Teaching a Two-Helix Binder to Hold a MerR-Type Domain, One Trial at a Time

The target was an HTH merR-type domain-containing protein from Massilia.
Target sequence: MNIGEAAKHSGVSAKMIRYYEGIGLVQRGQRSESGYRIYCESDLRILRFLRRARNVGFSIEEIRELLSPLANPAQRTAEARVLVQACIGELDRRIEQAVAMRDALNHLARTCDGKHKH
Starting binder sequence: MMTEEERKQAAIEFLRGTLPALSDLELVYQDKRNSLDAGKYAEDRRYLAELIAGLRFIKARIRARIRALQQ

Modelled complex:
Amino acid sequence: MNIGEAAKHSGVSAKMIRYYEGIGLVQRGQRSESGYRIYCESDLRILRFLRRARNVGFSIEEIRELLSPLANPAQRTAEARVLVQACIGELDRRIEQAVAMRDALNHLARTCDGKHKH
Amino acid sequence: MMTEEERKQAAIEFLRGTLPALSDLELVYQDKRNSLDAGKYAEDRRYLAELIAGLRFIKARIRARIRALQQ
Repeated sequence: MNIGEAAKHSGVSAKMIRYYEGIGLVQRGQRSESGYRIYCESDLRILRFLRRARNVGFSIEEIRELLSPLANPAQRTAEARVLVQACIGELDRRIEQAVAMRDALNHLARTCDGKHKH
Repeated sequence: MMTEEERKQAAIEFLRGTLPALSDLELVYQDKRNSLDAGKYAEDRRYLAELIAGLRFIKARIRARIRALQQ
């Protein structure tokens, strides 16, 4: 499928798809005889992962680490167990940050809204 | 003021948002593993299988934590 169809089916804009290709998070697809890029189902799965991971707050660098096993396997950055443990620890950290952020925003809203207390 | 129930709900929403992302990543690793010749890339396939198992373990932990927060 072309980049426009890939954008529609992944929920990632064509501009963002090109950005991810430019920074190496998505491999550039094969080109058709007409010269346009071809995206397959595995490309869509990577794009959906990217969209959802960004939505929950993973950084580009964290996503690059999680996608690094897809590149040359001889250039693995970490043992599988280490990568899994790091992911668990990062999820725990993000839960704490998300709860703390919601607490701070709710406190600020109460302070600005005239103190809706018992 | 955020109640304990509101704090629990925020954590549940974050955890529920994480599950689809990890499921997509699991499929991404499976696609890569399936693309590699079993004889030539046996060690790489094993590494990807360990990552897939790790993701399944993490998802099970997340589901268990959601259930615990709902009690």
The structures here were predicted, and the binding outcomes were computed from interface scores on those structures; nothing was measured.

Trial 1 took the starting design as its template, a word used here for the best design so far. The substitutions were D24T+L25I+L27N+L51M. In helix 1 of the binder, D24 formed a salt bridge with the target's R52, L25 packed against F49 and L66, and L27 lay on R45. In helix 2, L51 packed on the target's P69, A80 and L83. Computationally, the binder carrying D24T+L25I+L27N+L51M bound far less favorably than the template, which was kept. The model found no placement it trusted, so there were no new contacts to read. Losing the negative charge opposite R52 may have contributed, but four changes came together.

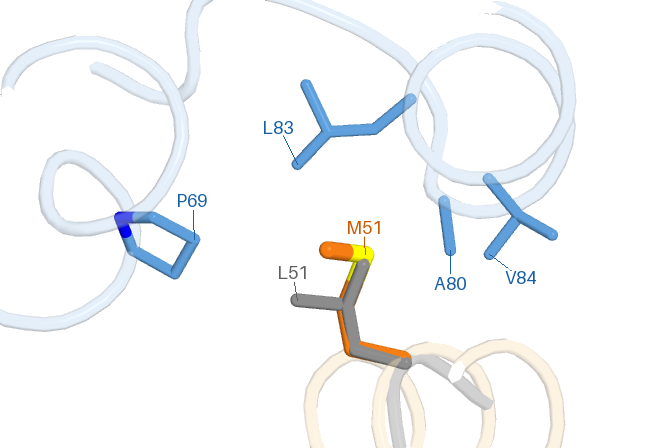
Close-up of L51M, with the variant laid onto the earlier design's pose: old side chain gray, new one orange, and target residues P69, A80, L83 and V84 blue. These views use one predicted model apiece and draw its polar contacts as dashes; only those that persist from model to model count as bonds in the text.

Trial 2 made the substitutions F14L+L25F+D31Q+G54L. F14, in helix 1, packed on the target's V56, R94, I95 and A98. L25 sat on F49 and L66, D31 paired its charge with R45, and G54 in helix 2 only grazed V84. Predicted affinity for this variant went down by a large margin, and the template stayed. The binder's position could not be predicted with confidence. One plausible factor is D31Q, since glutamine is neutral and cannot keep a salt bridge with R45.

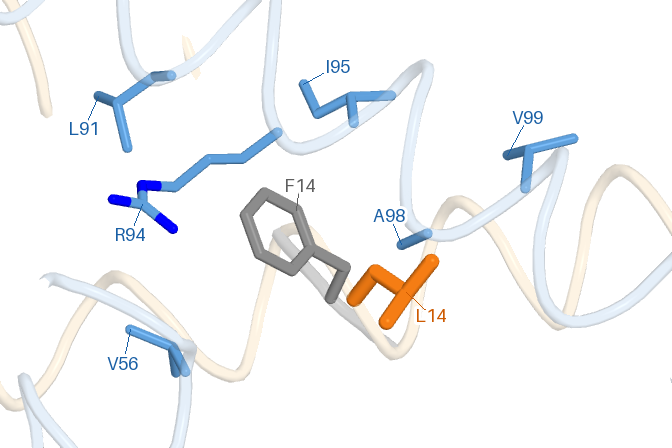
Close-up of F14L, with the variant laid onto the earlier design's pose, near target residues V56, L91, R94, I95, A98 and V99.

Trial 3 made a single substitution, I58T. I58, in helix 2, packed on the target's V84, C87 and I88. Binding was evaluated computationally for I58T, which helped, and this design became the new template. T58 made only light contact with I88 and L91, and nearby Y47 and F57 lost some contacts too. Threonine is smaller and more polar than isoleucine, but the contacts do not explain the predicted gain.

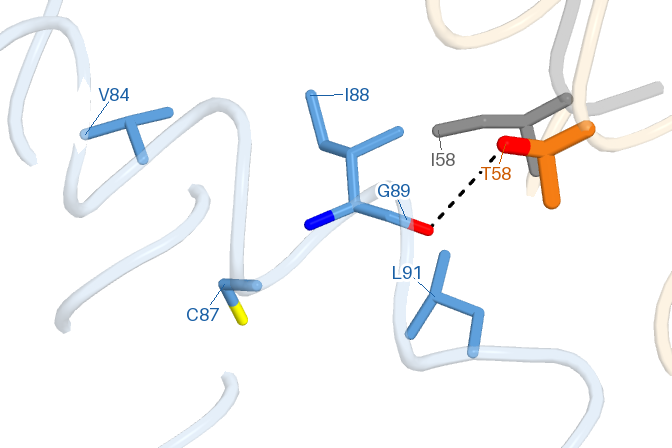
Close-up of I58T, with target residues V84, C87, I88, G89 and L91.

Trial 4 tested Y29A alone. The side chain of Y29, in helix 1, hydrogen-bonded to the backbone of the target's L66 and packed on P69. Computationally, the binder carrying Y29A bound far less favorably than the template, so Y29 was retained. The modelled complex no longer had a dependable arrangement. Alanine has neither the ring nor the hydroxyl, so it probably could not replace either contact.

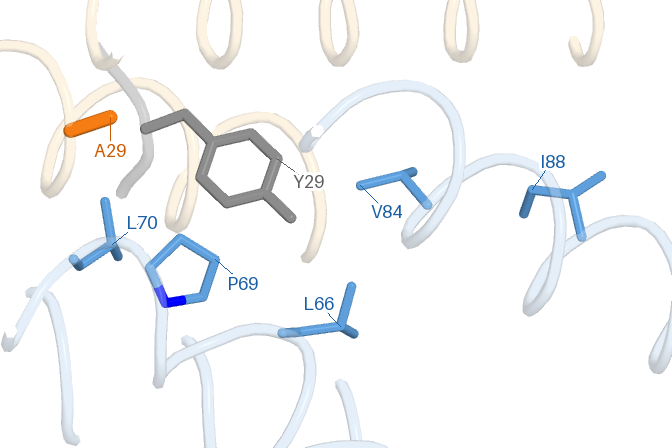
Close-up of Y29A, with target residues L66, P69, L70, V84 and I88.

Trial 5 combined L25V+L27M+Y29F+L51M. L25 packed on the target's F49 and L66, L27 touched R45 lightly, Y29 held the backbone of L66, and L51 packed on P69 and V84. Predicted affinity for the combination went down sharply, and the template was unchanged. No reliable pose emerged. Phenylalanine keeps the ring of Y29 but lacks the hydroxyl needed for that hydrogen bond, a likely though unisolated cost.

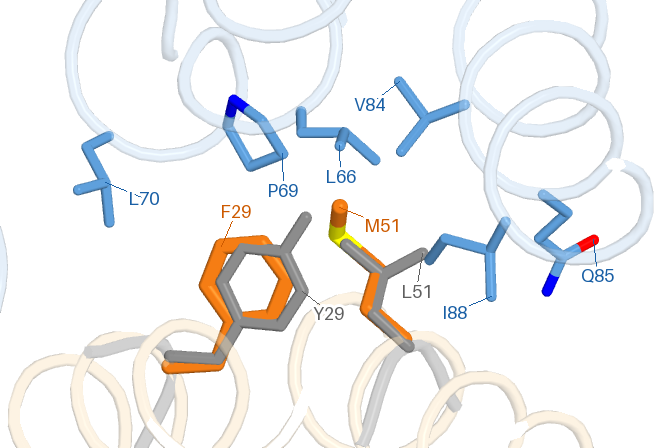
Close-up of L51M and Y29F, with the variant laid onto the earlier design's pose, near target residues L66, P69, L70, V84, Q85 and I88.

Trial 6 made R7K+L22I+V28L+R65H. R7 lightly met the target's V99 and D103, L22 packed on L91, V28 packed on R45, I46 and L70, and R65 in helix 2 formed a salt bridge with E96. Binding was evaluated computationally for this variant, which hurt binding, and it was set aside. L28 kept its predecessor's contacts and added F49, while K7 moved to L105 and I22 barely met L91. H65 packed on I95 instead of pairing with E96. That lost charge pair may have outweighed the extra contact at L28.

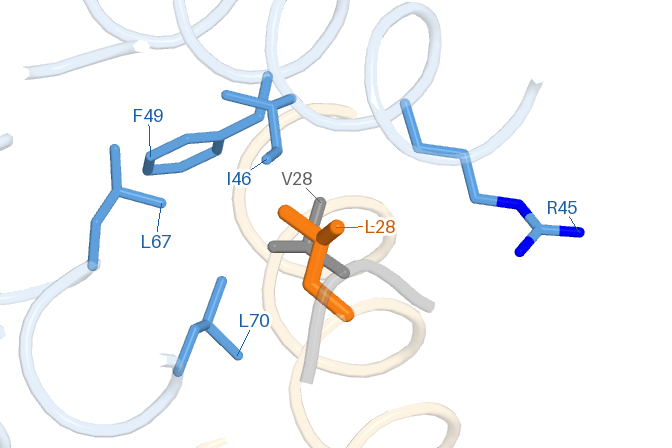
Close-up of V28L, with target residues R45, I46, F49, L67 and L70.

Trial 7 made P20Q+L22I+D44Q. P20 packed on the target's R52, L22 on L91, and D44, in helix 2, formed a salt bridge with R76. Computationally, the binder carrying P20Q+L22I+D44Q bound comparably to the template, which was not replaced. Q20 still lay on R52, I22 made weaker contact with L91, and Q44 exchanged R76 for P73. Neighboring A21 gained A53. The neutral Q44 gave up a charge pair without a clear predicted penalty, perhaps because small gains and losses balanced.

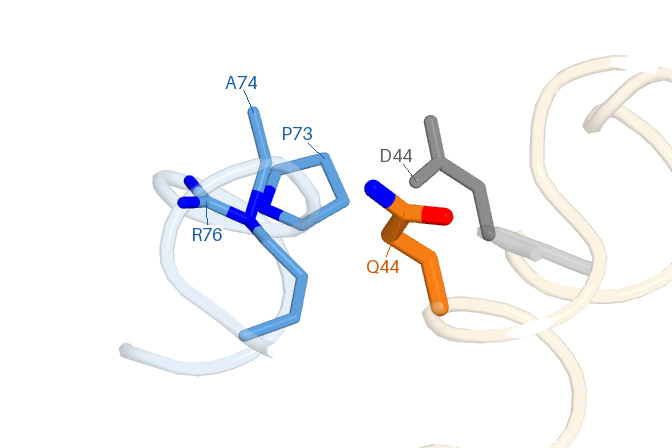
Close-up of D44Q, with target residues P73, A74 and R76.

Trial 8 made F14R+P20E+Y41H. In this template F14 only brushed the target's V56 and I95, P20 packed on R52, and Y41, in helix 2, had no lasting contact. Predicted affinity for the trio went up, and it became the new template. R14 hydrogen-bonded to the backbone of V56 and packed on I95, despite lying near the like-charged R102. E20 stayed on R52, and H41 still touched nothing steadily. A plausible reason for the gain is that R14 added a polar contact F14 could not make, though the three changes were not separated.

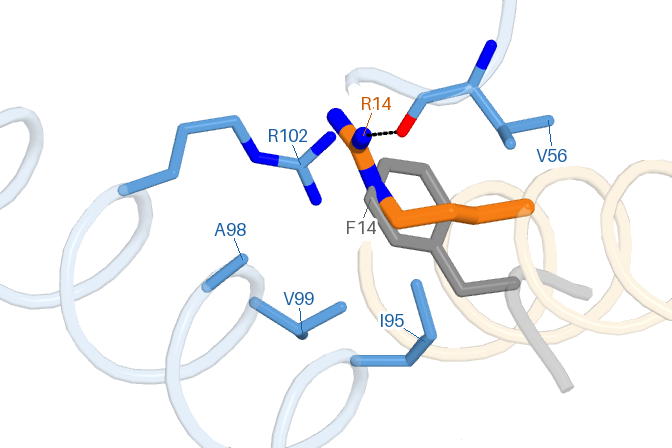
Close-up of F14R, with target residues V56, I95, A98, V99 and R102.

Trial 9 made R7E+D44H+Y47K+I62V. R7 barely met the target's D103, D44 paired with R76, Y47 packed on P69, R76 and R81, and I62 packed on D92. Binding was evaluated computationally for this set, which helped, and it was carried forward as the new template. The binder's pose shifted. E7 packed on R94 and I95, H44 hydrogen-bonded to the backbone of P69 and packed on P73, and K47 and V62 made only light contacts. Elsewhere, E4 gained a salt bridge with R102. An acidic residue near R94 is a sensible charge match, but the shift prevents assigning the gain to one substitution.

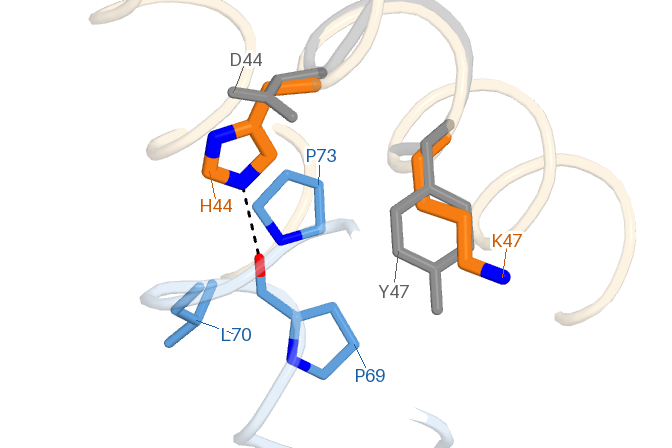
Close-up of Y47K and D44H, with the old binder laid onto the new pose, near target residues P69, L70 and P73.

Trial 10 made Y29I+H44F+R61S+R65N. Y29 held the backbone of the target's L66, H44 held that of P69, R61 grazed Q85, and R65 packed on I88 and formed a salt bridge with D92. Computationally, this binder bound far less favorably than the template, which remained in place. The prediction gave no trustworthy docking. Isoleucine and phenylalanine cannot make the side-chain hydrogen bonds of Y29 and H44, which may have been costly together.

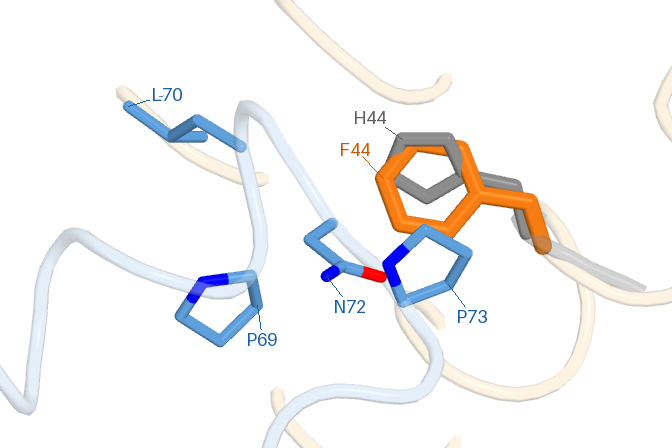
Close-up of H44F, with the variant laid onto the earlier design's pose, near target residues P69, L70, N72 and P73.

Trial 11 made R14H+D24S+K32T+K47R. R14 held the backbone of the target's V56 and packed on C87, D24 paired with R52, K32 held the backbone of L70, and K47 lightly touched P73. Predicted affinity for this variant stayed about the same, so the template was kept. H14 preserved the hydrogen bond to V56, S24 had one to R52, T32 packed on L70 without its hydrogen bond, and R47 remained a light contact. E20 also lost its contacts with R52. Polar replacements at 14 and 24 may have preserved enough of the interface to offset these losses.

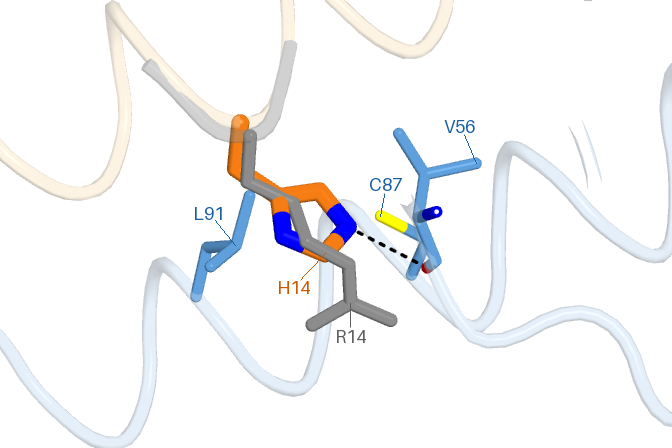
Close-up of R14H, with target residues V56, C87 and L91.

Trial 12 made M1G+E7R+E20A. M1, in the binder's leading loop, had no steady contact, E7 packed on the target's R94 and I95, and E20 formed a salt bridge with R52. Binding was evaluated computationally for M1G+E7R+E20A, which hurt binding, and the template stood. R7 packed on V99, A20 still lay on R52 but without a charge pair, and G1 made slight contact with D103 and N106. E4, K8 and A11 each lost a contact. Removing two acidic side chains near target arginines probably weakened the charge match.

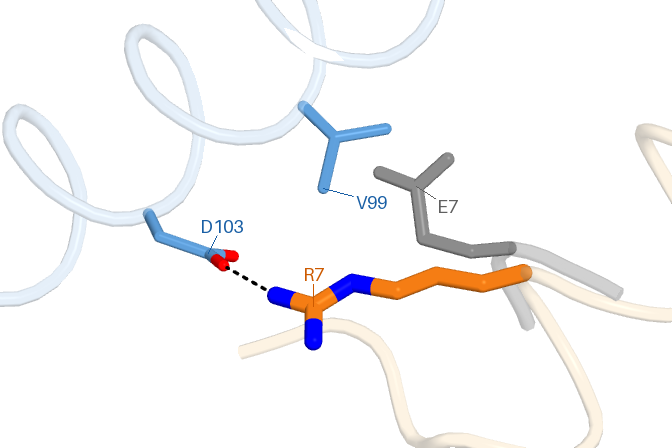
Close-up of E7R, with the old binder laid onto the new pose, near target residues V99 and D103.

Trial 13 made L27F+Y29L+K47L+L48A. L27 lightly met the target's R45, Y29 held the backbone of L66, and K47 and L48, in helix 2, brushed P73 and P69. Computationally, the binder with these four changes bound far less favorably than the template, which was retained. Its placement was too uncertain to interpret. Leucine at 29 is greasy but cannot form the tyrosine's hydrogen bond, a possible contributor.

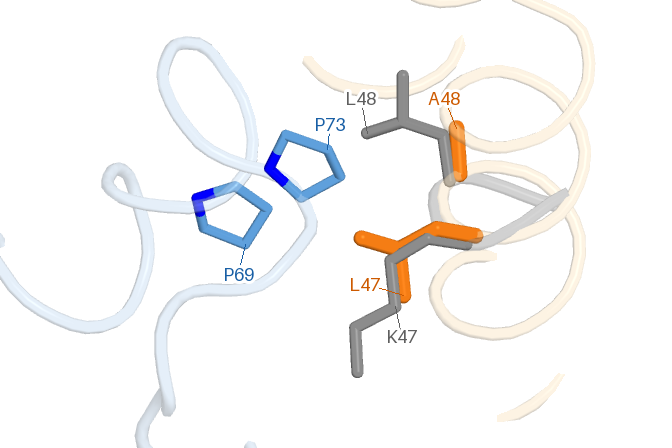
Close-up of K47L and L48A, with the variant laid onto the earlier design's pose, near target residues P69 and P73.

Trial 14 made T3K+D24V+Y29R+K32R. T3, in the loop, grazed the target's A98, D24 paired with R52, Y29 held the backbone of L66, and K32 held that of L70. Predicted affinity for the group went down greatly, and the template did not change. No credible pose was obtained. Valine cannot offer R52 either a charge or a side-chain hydrogen bond, which may have mattered.

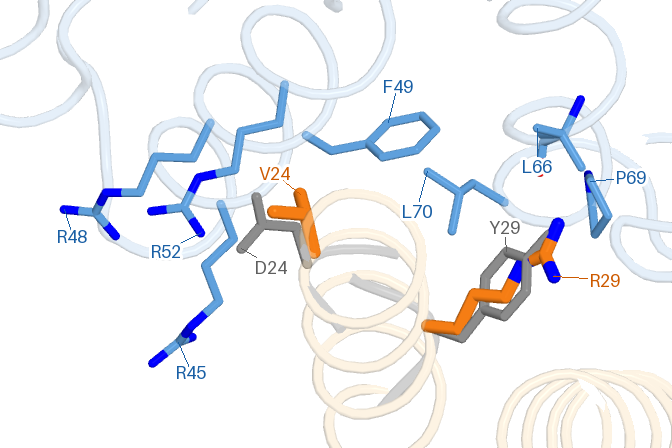
Close-up of D24V and Y29R, with the variant laid onto the earlier design's pose, near target residues R45, R48, F49, R52, L66, P69 and L70.

Trial 15 made E7A+K8E+L25T. E7 packed on the target's R94 and I95, K8 on I95, and L25 on F49 and L66. Binding was evaluated computationally for E7A+K8E+L25T, which hurt binding badly, and the template was kept. A7 and E8 still packed on I95, but A7 lost R94 and T25 lost L66. R14 and K32 also gave up contacts. Threonine's smaller, more polar side chain was probably a poorer partner for the greasy L66.

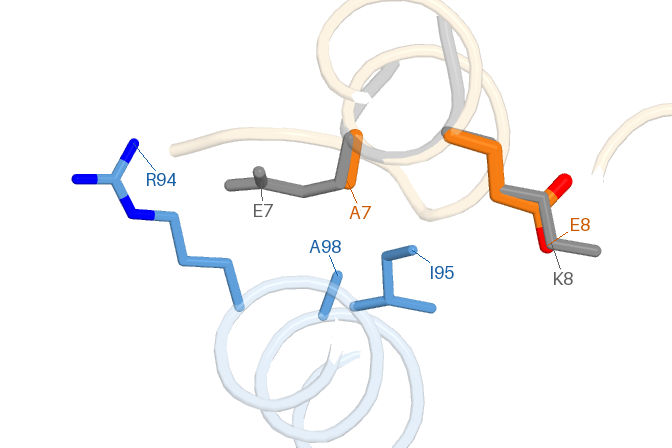
Close-up of E7A and K8E, with target residues R94, I95 and A98.

Trial 16 made L25V+Y29E+D31N+T58A. L25 packed on the target's F49 and L66, Y29 held the backbone of L66, D31 formed a salt bridge with R45, and T58 packed on R81 and V84. Computationally, the binder carrying these changes bound far less favorably than the template, which stayed. The model could not place it convincingly. Asparagine is neutral, so losing the charge pair with R45 may have been part of the cost.

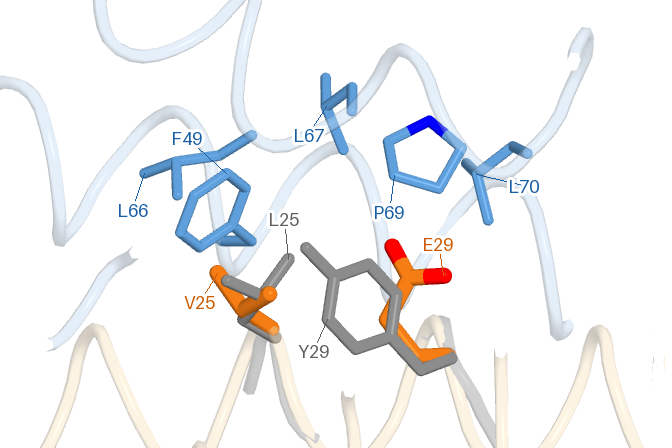
Close-up of L25V and Y29E, with the variant laid onto the earlier design's pose, near target residues F49, L66, L67, P69 and L70.

Trial 17 tested R65Y alone. R65, in helix 2, packed on the target's I88 and formed a salt bridge with D92. Predicted affinity for R65Y stayed about the same, and the template was not replaced. Y65 packed on I88 and D92 and hydrogen-bonded to D92. That polar contact, plus the aromatic ring's packing, plausibly made up for the lost charge.

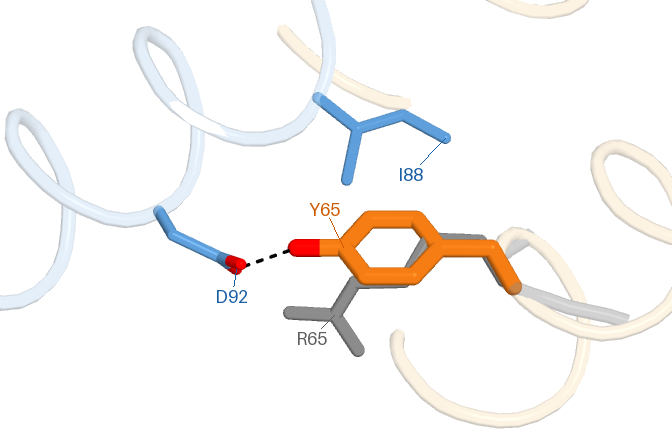
Close-up of R65Y, with target residues I88 and D92.

The best design overall was therefore the one from trial 9, which joined I58T, F14R+P20E+Y41H and R7E+D44H+Y47K+I62V. It was predicted to bind far more strongly than the starting design.
Final binder sequence: MMTEEEEKQAAIERLRGTLEALSDLELVYQDKRNSLDAGKHAEHRRKLAELIAGLRFTKARVRARIRALQQ

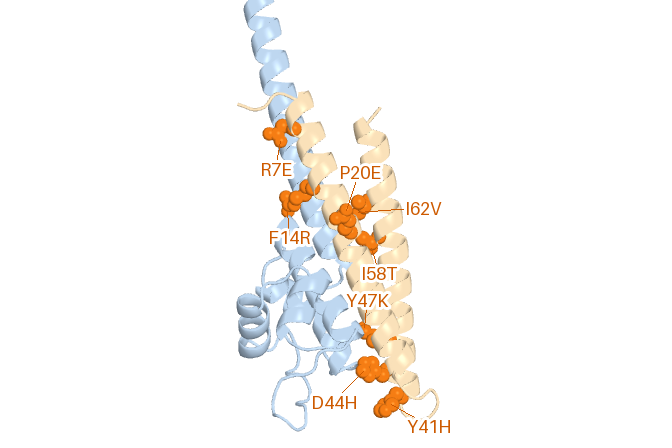
The whole final complex, with the target pale blue, the binder pale orange, and side chains that differ from the start shown as orange spheres.

The predictions favor a binder whose first helix carries most of the interface. Y29 is the clearest anchor: alanine alone was very costly, and every group that replaced the tyrosine fared far worse, so its ring and hydroxyl are best kept together. L25 suits the greasy patch at F49 and L66, and D31 suits R45. Changes at either always accompanied large predicted losses, but never alone, so their individual importance is unproven. The same caution applies to L27 and L51.

Around the target's arginines, the predictions favor acidic side chains: E4 near R102, E7 near R94, and E20 and D24 near R52. This is a tendency, not a strict rule, since D24S was tolerated within its group. Position 14 favors a side chain that can hydrogen-bond to the backbone of V56, as arginine and histidine both did. H44 offers a similar contact to P69. At 65, arginine and tyrosine both served beside D92, while at 58 the smaller threonine was favored over isoleucine for reasons the contacts leave open. Above all, the predictions advise against trading Y29 away, and against stripping several charged or greasy contacts at once.